Q: The target is the flagellar assembly factor FliW from Verrucomicrobiota: MKVLAETLPEPADTREPPLPARLELPAGLVGFPDHRHAELFHFPGQLPFRWLRVQGPAPLHFVVIEPGGLVPGYTPELFDEDAAAIGLSSPGEALVLNIVTVSRTEPATATVNLVGPLVVNRRTGVARQVVLSNHNHYSARHPFVTAAS

The starting minibinder is: QSSISEEVEKGHEFLNELVENRDNYSLDELRDMLKEAFKNNKEFLESAIEFLEILLIFRDYIEKKYGEEKEEEEEEEER

A: All structures and binding effects here are inferred by computation, not measured.

Q: The first round changes the binder by Ser47→Thr + Leu55→Ile + Tyr66→Arg. On the target, Ser47 meets Trp51 and hydrogen-bonds to the His61 backbone, Leu55 touches Gln46, and Tyr66 touches Leu8. Would binding be expected to rise or fall?

A: Fall, most likely, so the starting design remains the current lead. No reliable bound arrangement emerges to show which change is responsible.

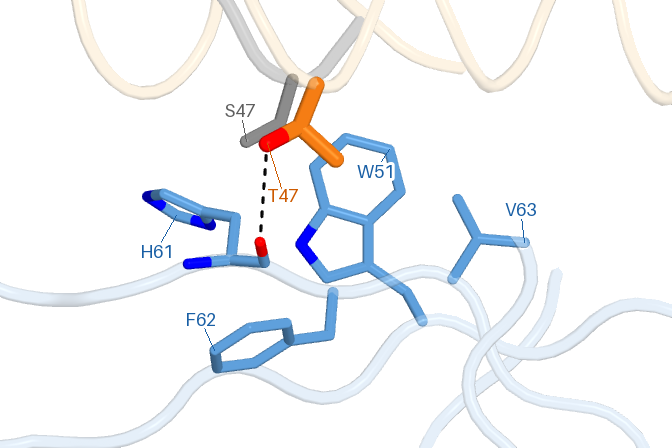
Ser47→Thr near target Trp51 and His61, with the old side chain gray, the new one orange and target residues blue. Only one of the repeated predictions is pictured each time, with dashes for its possible hydrogen bonds; the text follows the consensus of the predictions, so the two can differ.

Q: Binder Val8 touches target Phe41, Glu20 has no lasting partner, and Phe51 sits among target Gln46, Phe49, Trp51 and Val63. Would Val8→Leu + Glu20→Lys + Phe51→Met help or hurt?

A: Help, by prediction, and this becomes the current lead. Met51 keeps the same neighbours, Leu8 grazes target Phe43, and Lys20 stays free. Flexible methionine may fit this largely hydrophobic patch better, though its effect is not isolated.

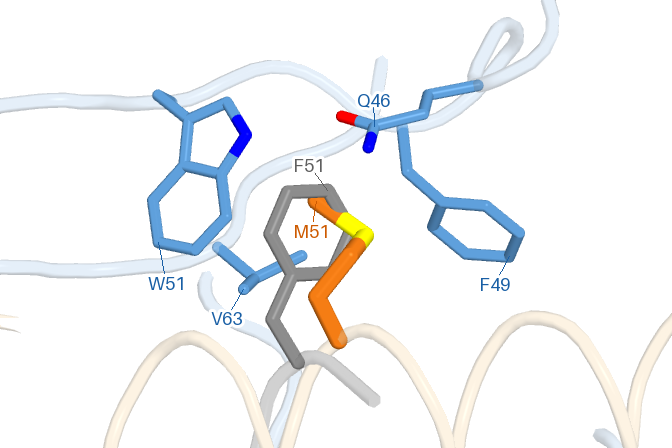
Phe51→Met among target Gln46, Phe49, Trp51 and Val63.

Q: Ser47, in the binder's third helix, rests against target Trp51. Does Ser47→Ala lose affinity?

A: No, predicted affinity is preserved, though the change is not adopted. Ala47 touches target Trp51 and His61, suggesting that the serine hydroxyl is dispensable.

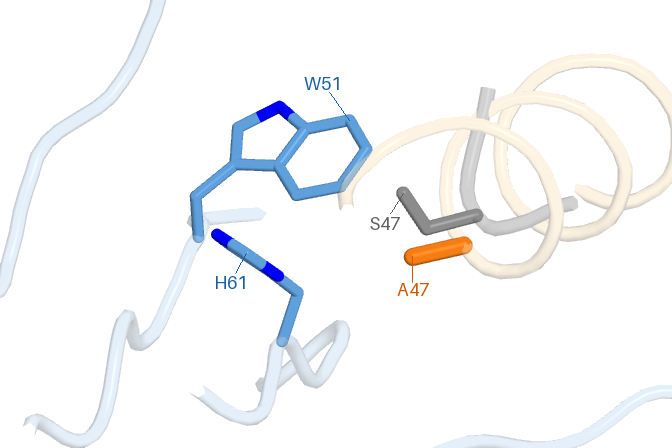
Ser47→Ala beside target Trp51 and His61.

Q: Binder Glu9 and Leu15 graze target Phe43 and Gln46 respectively, while Glu50 lies against target Thr101 and Val102, hydrogen-bonding to the latter's backbone. Does Glu9→Asn + Leu15→His + Glu50→Asn outperform the current lead?

A: No, it is predicted to underperform badly. The binder shifts, with Asn9 on target Phe43 and His15 on target Trp51, while Asn50 only brushes Val102. Asparagine may be too short to keep the backbone bond.

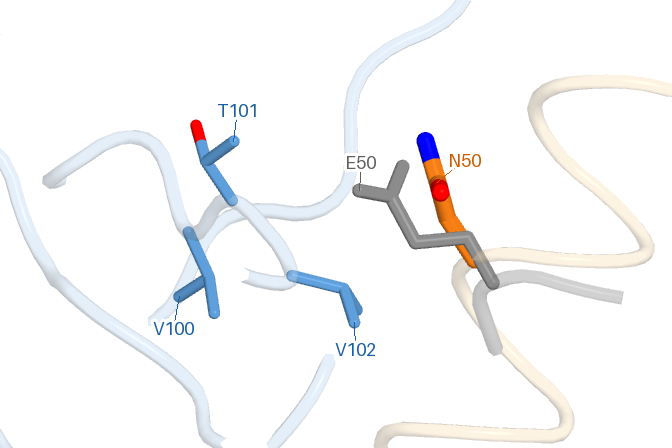
Glu50→Asn beside target Val100, Thr101 and Val102.

Q: On the target, the binder's Glu53 touches Val102, its Leu55 meets Gln46 and Phe49, and its Phe58 meets Pro48, Phe49 and Leu70. Should Glu53→Arg + Leu55→Met + Phe58→Tyr go into affinity maturation?

A: No, the set seems to undermine modelled binding. Arg53 gains a salt bridge to target Glu106, but Met55 makes only glancing contacts and Tyr58 trades target Leu70 for Phe144. The binder shifts, and the disturbed packing may outweigh the new charge pair.

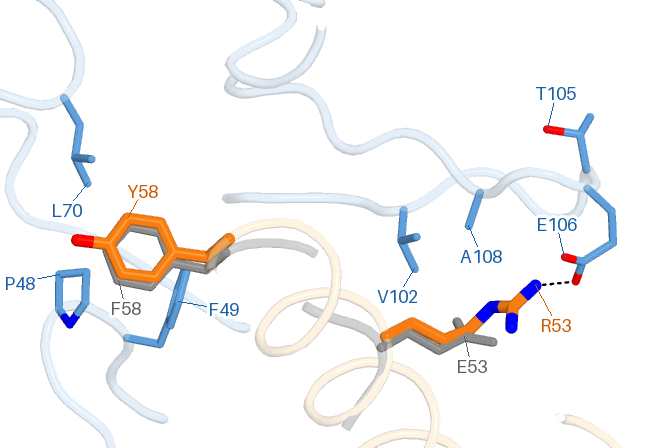
Phe58→Tyr and Glu53→Arg with target Pro48, Phe49, Leu70, Val102 and Glu106.

Q: Binder Ile4 touches target Phe41, Glu43 grazes target Arg53 and His61, and Ile54 nestles among target Phe49, Val63, Val100 and Val102. Would Ile4→Met + Glu43→Asp + Ile54→Lys raise or lower binding?

A: Lower it sharply, the predictions say. The binder cannot be placed with confidence. A charge in the hydrophobic pocket around Ile54 is a likely cause, although the other changes may contribute.

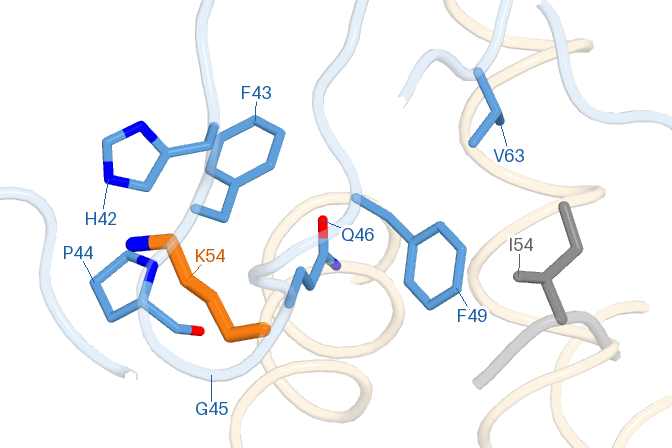
Ile54→Lys, with the variant laid onto the earlier pose and target residues including Phe43, Gln46, Phe49 and Val63.

Q: Would Glu50→Met + Ile54→Glu + Leu55→Tyr help or hurt? The original residues hold, in turn, the target's Val102 backbone, that hydrophobic pocket, and its Gln46 and Phe49.

A: Hurt, by a wide computed margin. No dependable complex results. Plausibly the pocket rejects either charge, and methionine cannot replace glutamate's hydrogen bond.

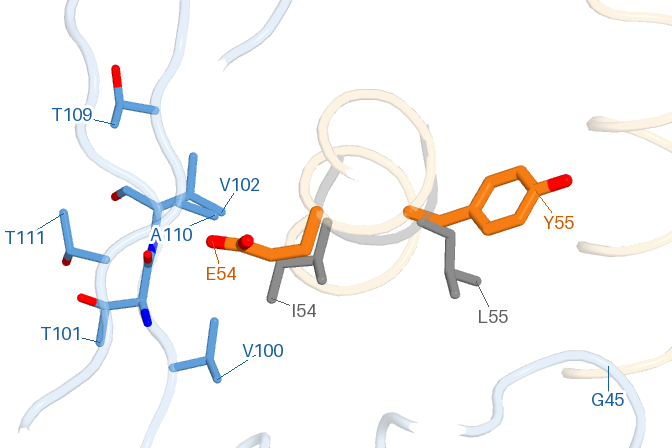
Ile54→Glu and Leu55→Tyr, with the variant laid onto the earlier pose, near target Gly45, Val100, Val102 and Thr109.

Q: Binder Glu43 skims target Arg53 and His61, and Glu53 leans on target Val102. Does Glu43→Ser + Glu53→Gln lose affinity?

A: No, computed affinity holds, and the current lead stays. Ser43 brushes target Pro59 and His61, and Gln53 still meets Val102, so neither negative charge appears essential.

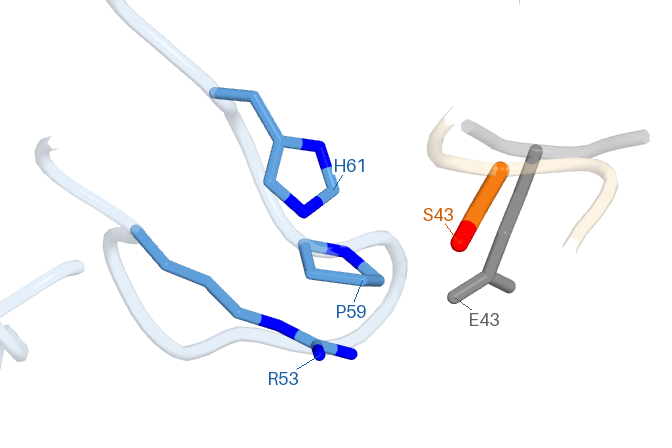
Glu43→Ser near target Arg53, Pro59 and His61.

Q: Binder Ala48 only just reaches target Trp51. Is it fair to say that Ala48→Leu outperforms the current lead?

A: No, it is predicted to underperform. Leu48 makes no fuller contact with Trp51, while binder Ser3 and Ile4 lose target Glu39 and Phe41. The extra bulk may unsettle nearby packing.

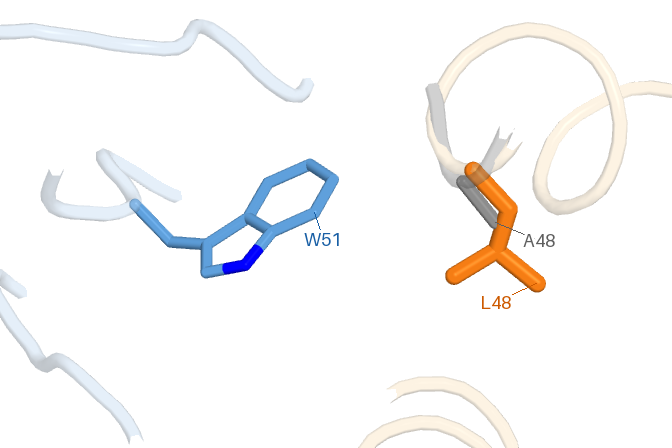
Ala48→Leu beside target Trp51.

Q: Binder Glu50 bonds to the target's Val102 backbone, and Leu55 touches target Gln46 and Phe49. Should Glu50→Asp + Leu55→Phe be carried forward?

A: No, predicted binding drops steeply. Phe55 keeps both partners, but Asp50 loses the backbone bond and pairs with target Arg104. That suggests reach matters more than charge at binder position 50, though the bulkier Phe55 may also cost something.

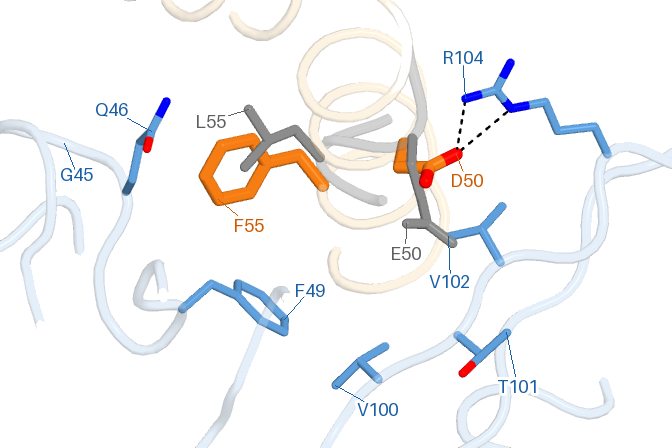
Leu55→Phe and Glu50→Asp with target Gln46, Phe49, Val102 and Arg104.

Q: Binder Leu15 grazes target Gln46, which Leu55 contacts along with target Phe49. Would Leu15→Lys + Leu55→Thr be expected to raise or lower binding?

A: Lower it greatly, most likely. Lys15 has no stable contact, Thr55 merely brushes Phe49, and binder His12 and Asn16 lose their hydrogen bonds to Gln46. The leucines may help hold that glutamine in place.

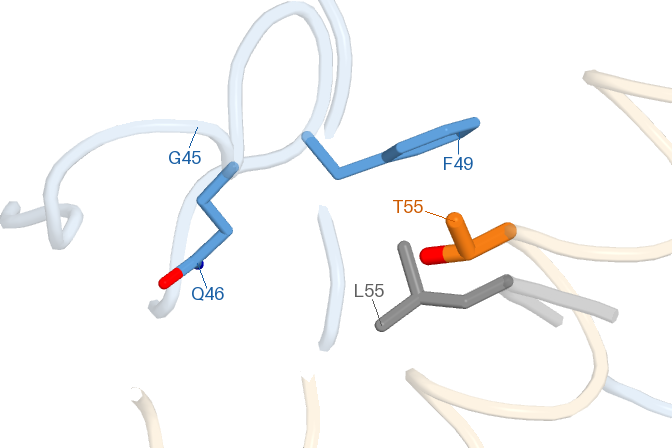
Leu55→Thr near target Gly45, Gln46 and Phe49.

Q: Ile4, early in the binder's first helix, rests on target Phe41. Would Ile4→Glu help or hurt?

A: Neither, really, in the predictions, so the current lead stands. Glu4 has no lasting target contact, which suggests that this peripheral packing contributes little.

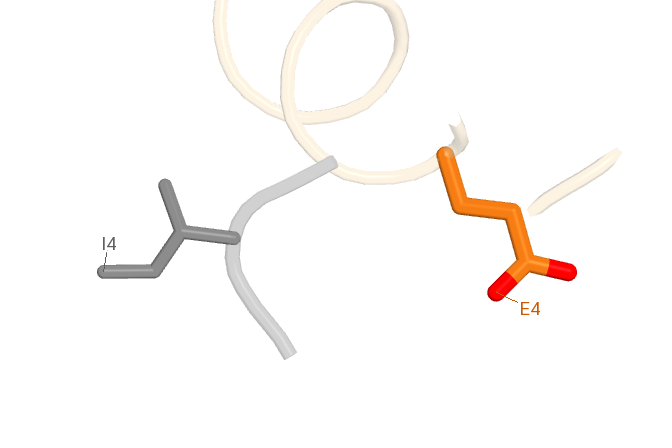
Ile4→Glu, with the old binder laid onto the new pose and no target residue close enough to draw.

Q: Does Glu43→Ser + Glu50→Arg lose affinity? Glu43 lightly touches target Arg53 and His61, and Glu50 holds target Thr101 and Val102.

A: Yes, predicted affinity is lost. Arg50 only skims target His61 and Val102, without the backbone bond. Since Ser43 is tolerated in an earlier round, arginine is the likelier cause.

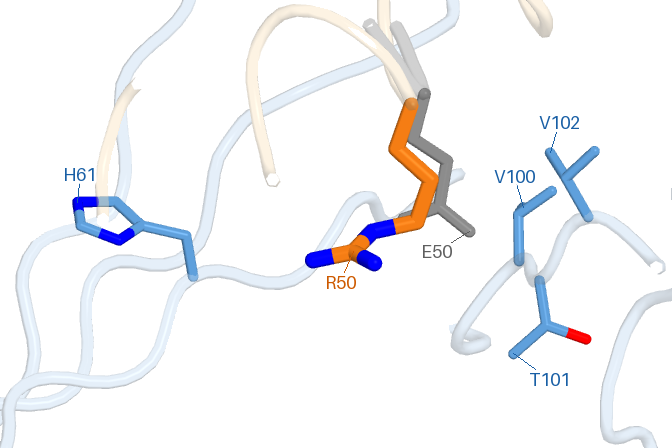
Glu50→Arg near target His61, Thr101 and Val102.

Q: Binder Ser47 and Glu53 touch target Trp51 and Val102 respectively. Does Ser47→Ile + Glu53→Leu bind better than the current lead?

A: No, it underperforms in the modelling. Ile47 reaches target Phe43, Trp51 and His61, and Leu53 adds target Ala108, but the binder shifts and its His12 loses Trp51 and the bond to target Gln46. Bulk at position 47 may displace more useful contacts.

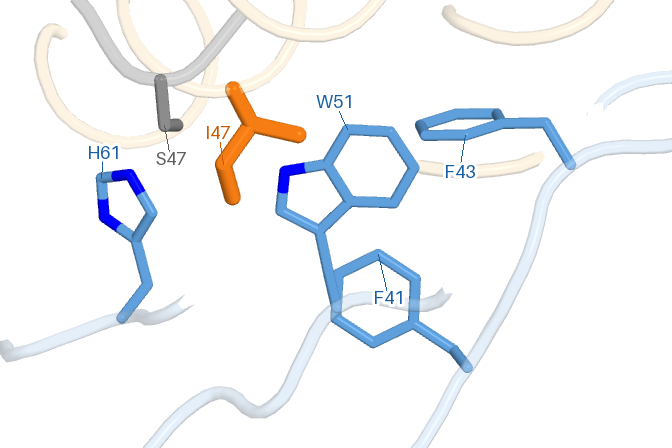
Ser47→Ile among target Phe41, Phe43, Trp51 and His61.

Q: Binder Glu43 sits just within reach of target Arg53 and His61. Should Glu43→Arg go into affinity maturation?

A: No, it seems to undermine predicted binding severely. No trustworthy pose remains. Repulsion from target Arg53 would explain why arginine fares poorly where neutral serine is tolerated.

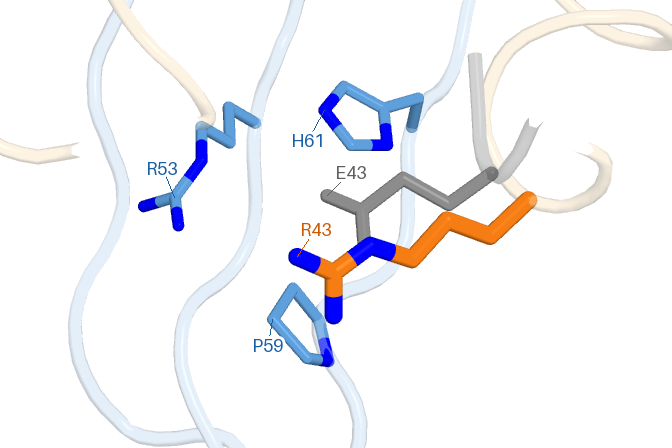
Glu43→Arg near target Arg53, Pro59 and His61.

Q: Binder Asn16 hydrogen-bonds to the target's Gln46 and Pro44 backbone, Ser47 touches target Trp51, and Ile54 fills the hydrophobic pocket. Would Asn16→Asp + Ser47→His + Ile54→Val be expected to raise or lower binding?

A: Lower it substantially, most likely. The placement is too uncertain to assign contacts. Aspartate lacks asparagine's hydrogen-bond donor, histidine adds bulk and valine fills less space, so any of them could contribute.

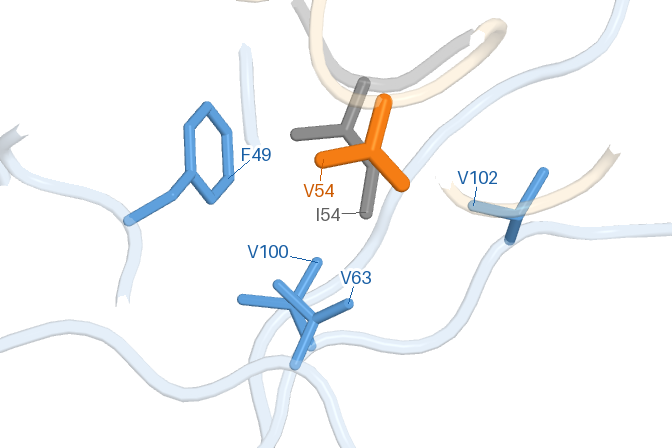
Ile54→Val among target Phe49, Val63, Val100 and Val102.

Q: Binder His12 touches target Phe43 and Trp51 and bonds to Gln46, while Met51 lies among target Gln46, Phe49, Trp51 and Val63. Would His12→Leu + Met51→Gln help or hurt?

A: Hurt, and heavily, by prediction. No convincing complex appears. Leucine cannot make histidine's hydrogen bond, and glutamine brings polarity to a greasy patch, but their effects cannot be separated.

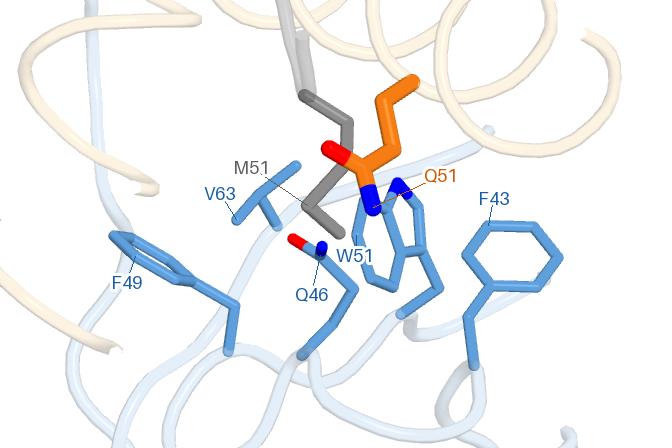
Met51→Gln among target Phe43, Gln46, Phe49, Trp51 and Val63.

Q: Glu77 in the binder's fourth helix and Arg79 at its tail make no sustained target contact. Does Glu77→Leu + Arg79→Gln lose affinity?

A: No, it gains predicted affinity and becomes the current lead. Neither new residue engages the target, so the contacts do not explain the gain.

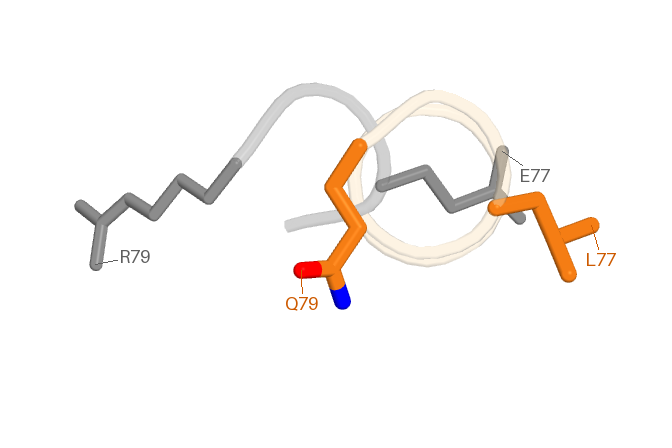
Glu77→Leu and Arg79→Gln, with the old binder laid onto the new pose and no target residue close enough to draw.

Q: Binder Ser47 still lies against target Trp51. Does Ser47→Gly outperform the current lead?

A: Yes, it is predicted to, and the change is kept. Gly47 only brushes target Trp51 and His61. The binder shifts, its Leu8 gaining target Phe41 and Trp51 and its Ile4 moving from Phe41 to target Arg53. Removing the side chain may let the helices settle better against this aromatic surface.

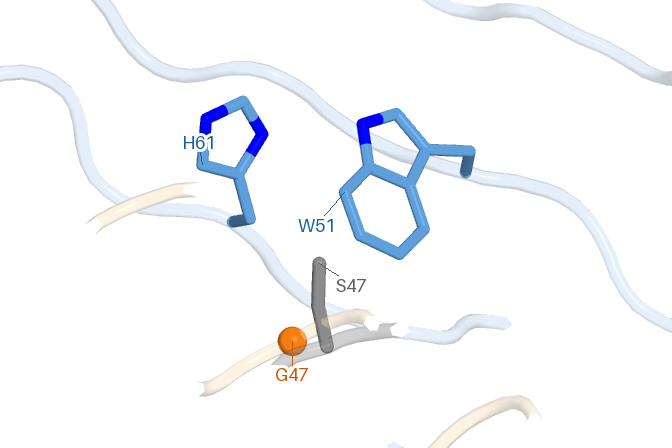
Ser47→Gly beside target Trp51 and His61.

Q: Which design comes out best overall?

A: The one carrying Val8→Leu + Glu20→Lys + Ser47→Gly + Phe51→Met + Glu77→Leu + Arg79→Gln. It is predicted to bind far better than the start, with a confidently modelled interface.

Its sequence is: QSSISEELEKGHEFLNELVKNRDNYSLDELRDMLKEAFKNNKEFLEGAIEMLEILLIFRDYIEKKYGEEKEEEEEELEQ

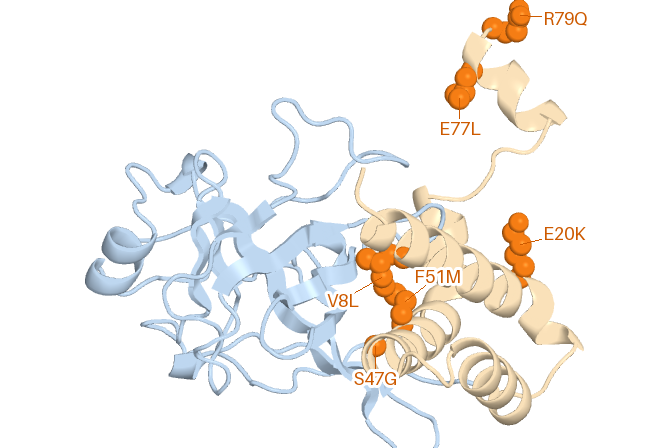
The final complex, with the target pale blue, the binder pale orange and side chains that differ from the start as orange spheres.

Q: What does this target want from a binder?

A: The predictions favor a hydrophobic face on the binder's third helix: Met51 against target Phe49, Trp51 and Val63, Ile54 among target Phe49, Val63, Val100 and Val102, and Phe58 against target Phe49, Leu70, Ala110 and Phe144. Around it, they favor binder Glu50 reaching the target's Val102 backbone, and binder His12 and Asn16 hydrogen-bonding to target Gln46, with binder Leu55 alongside. Glycine does best at binder position 47, in a pose where the binder's Leu8 meets target Phe41, Phe43 and Trp51.

On the binder, they disfavor arginine at 43 and leucine at 48. Judging only from combined changes, they also discourage charge at 54, bulk at 47, and replacing Glu50 or Leu55. Binder Ile4 can become glutamate, and Glu53 apparently glutamine, at little predicted cost.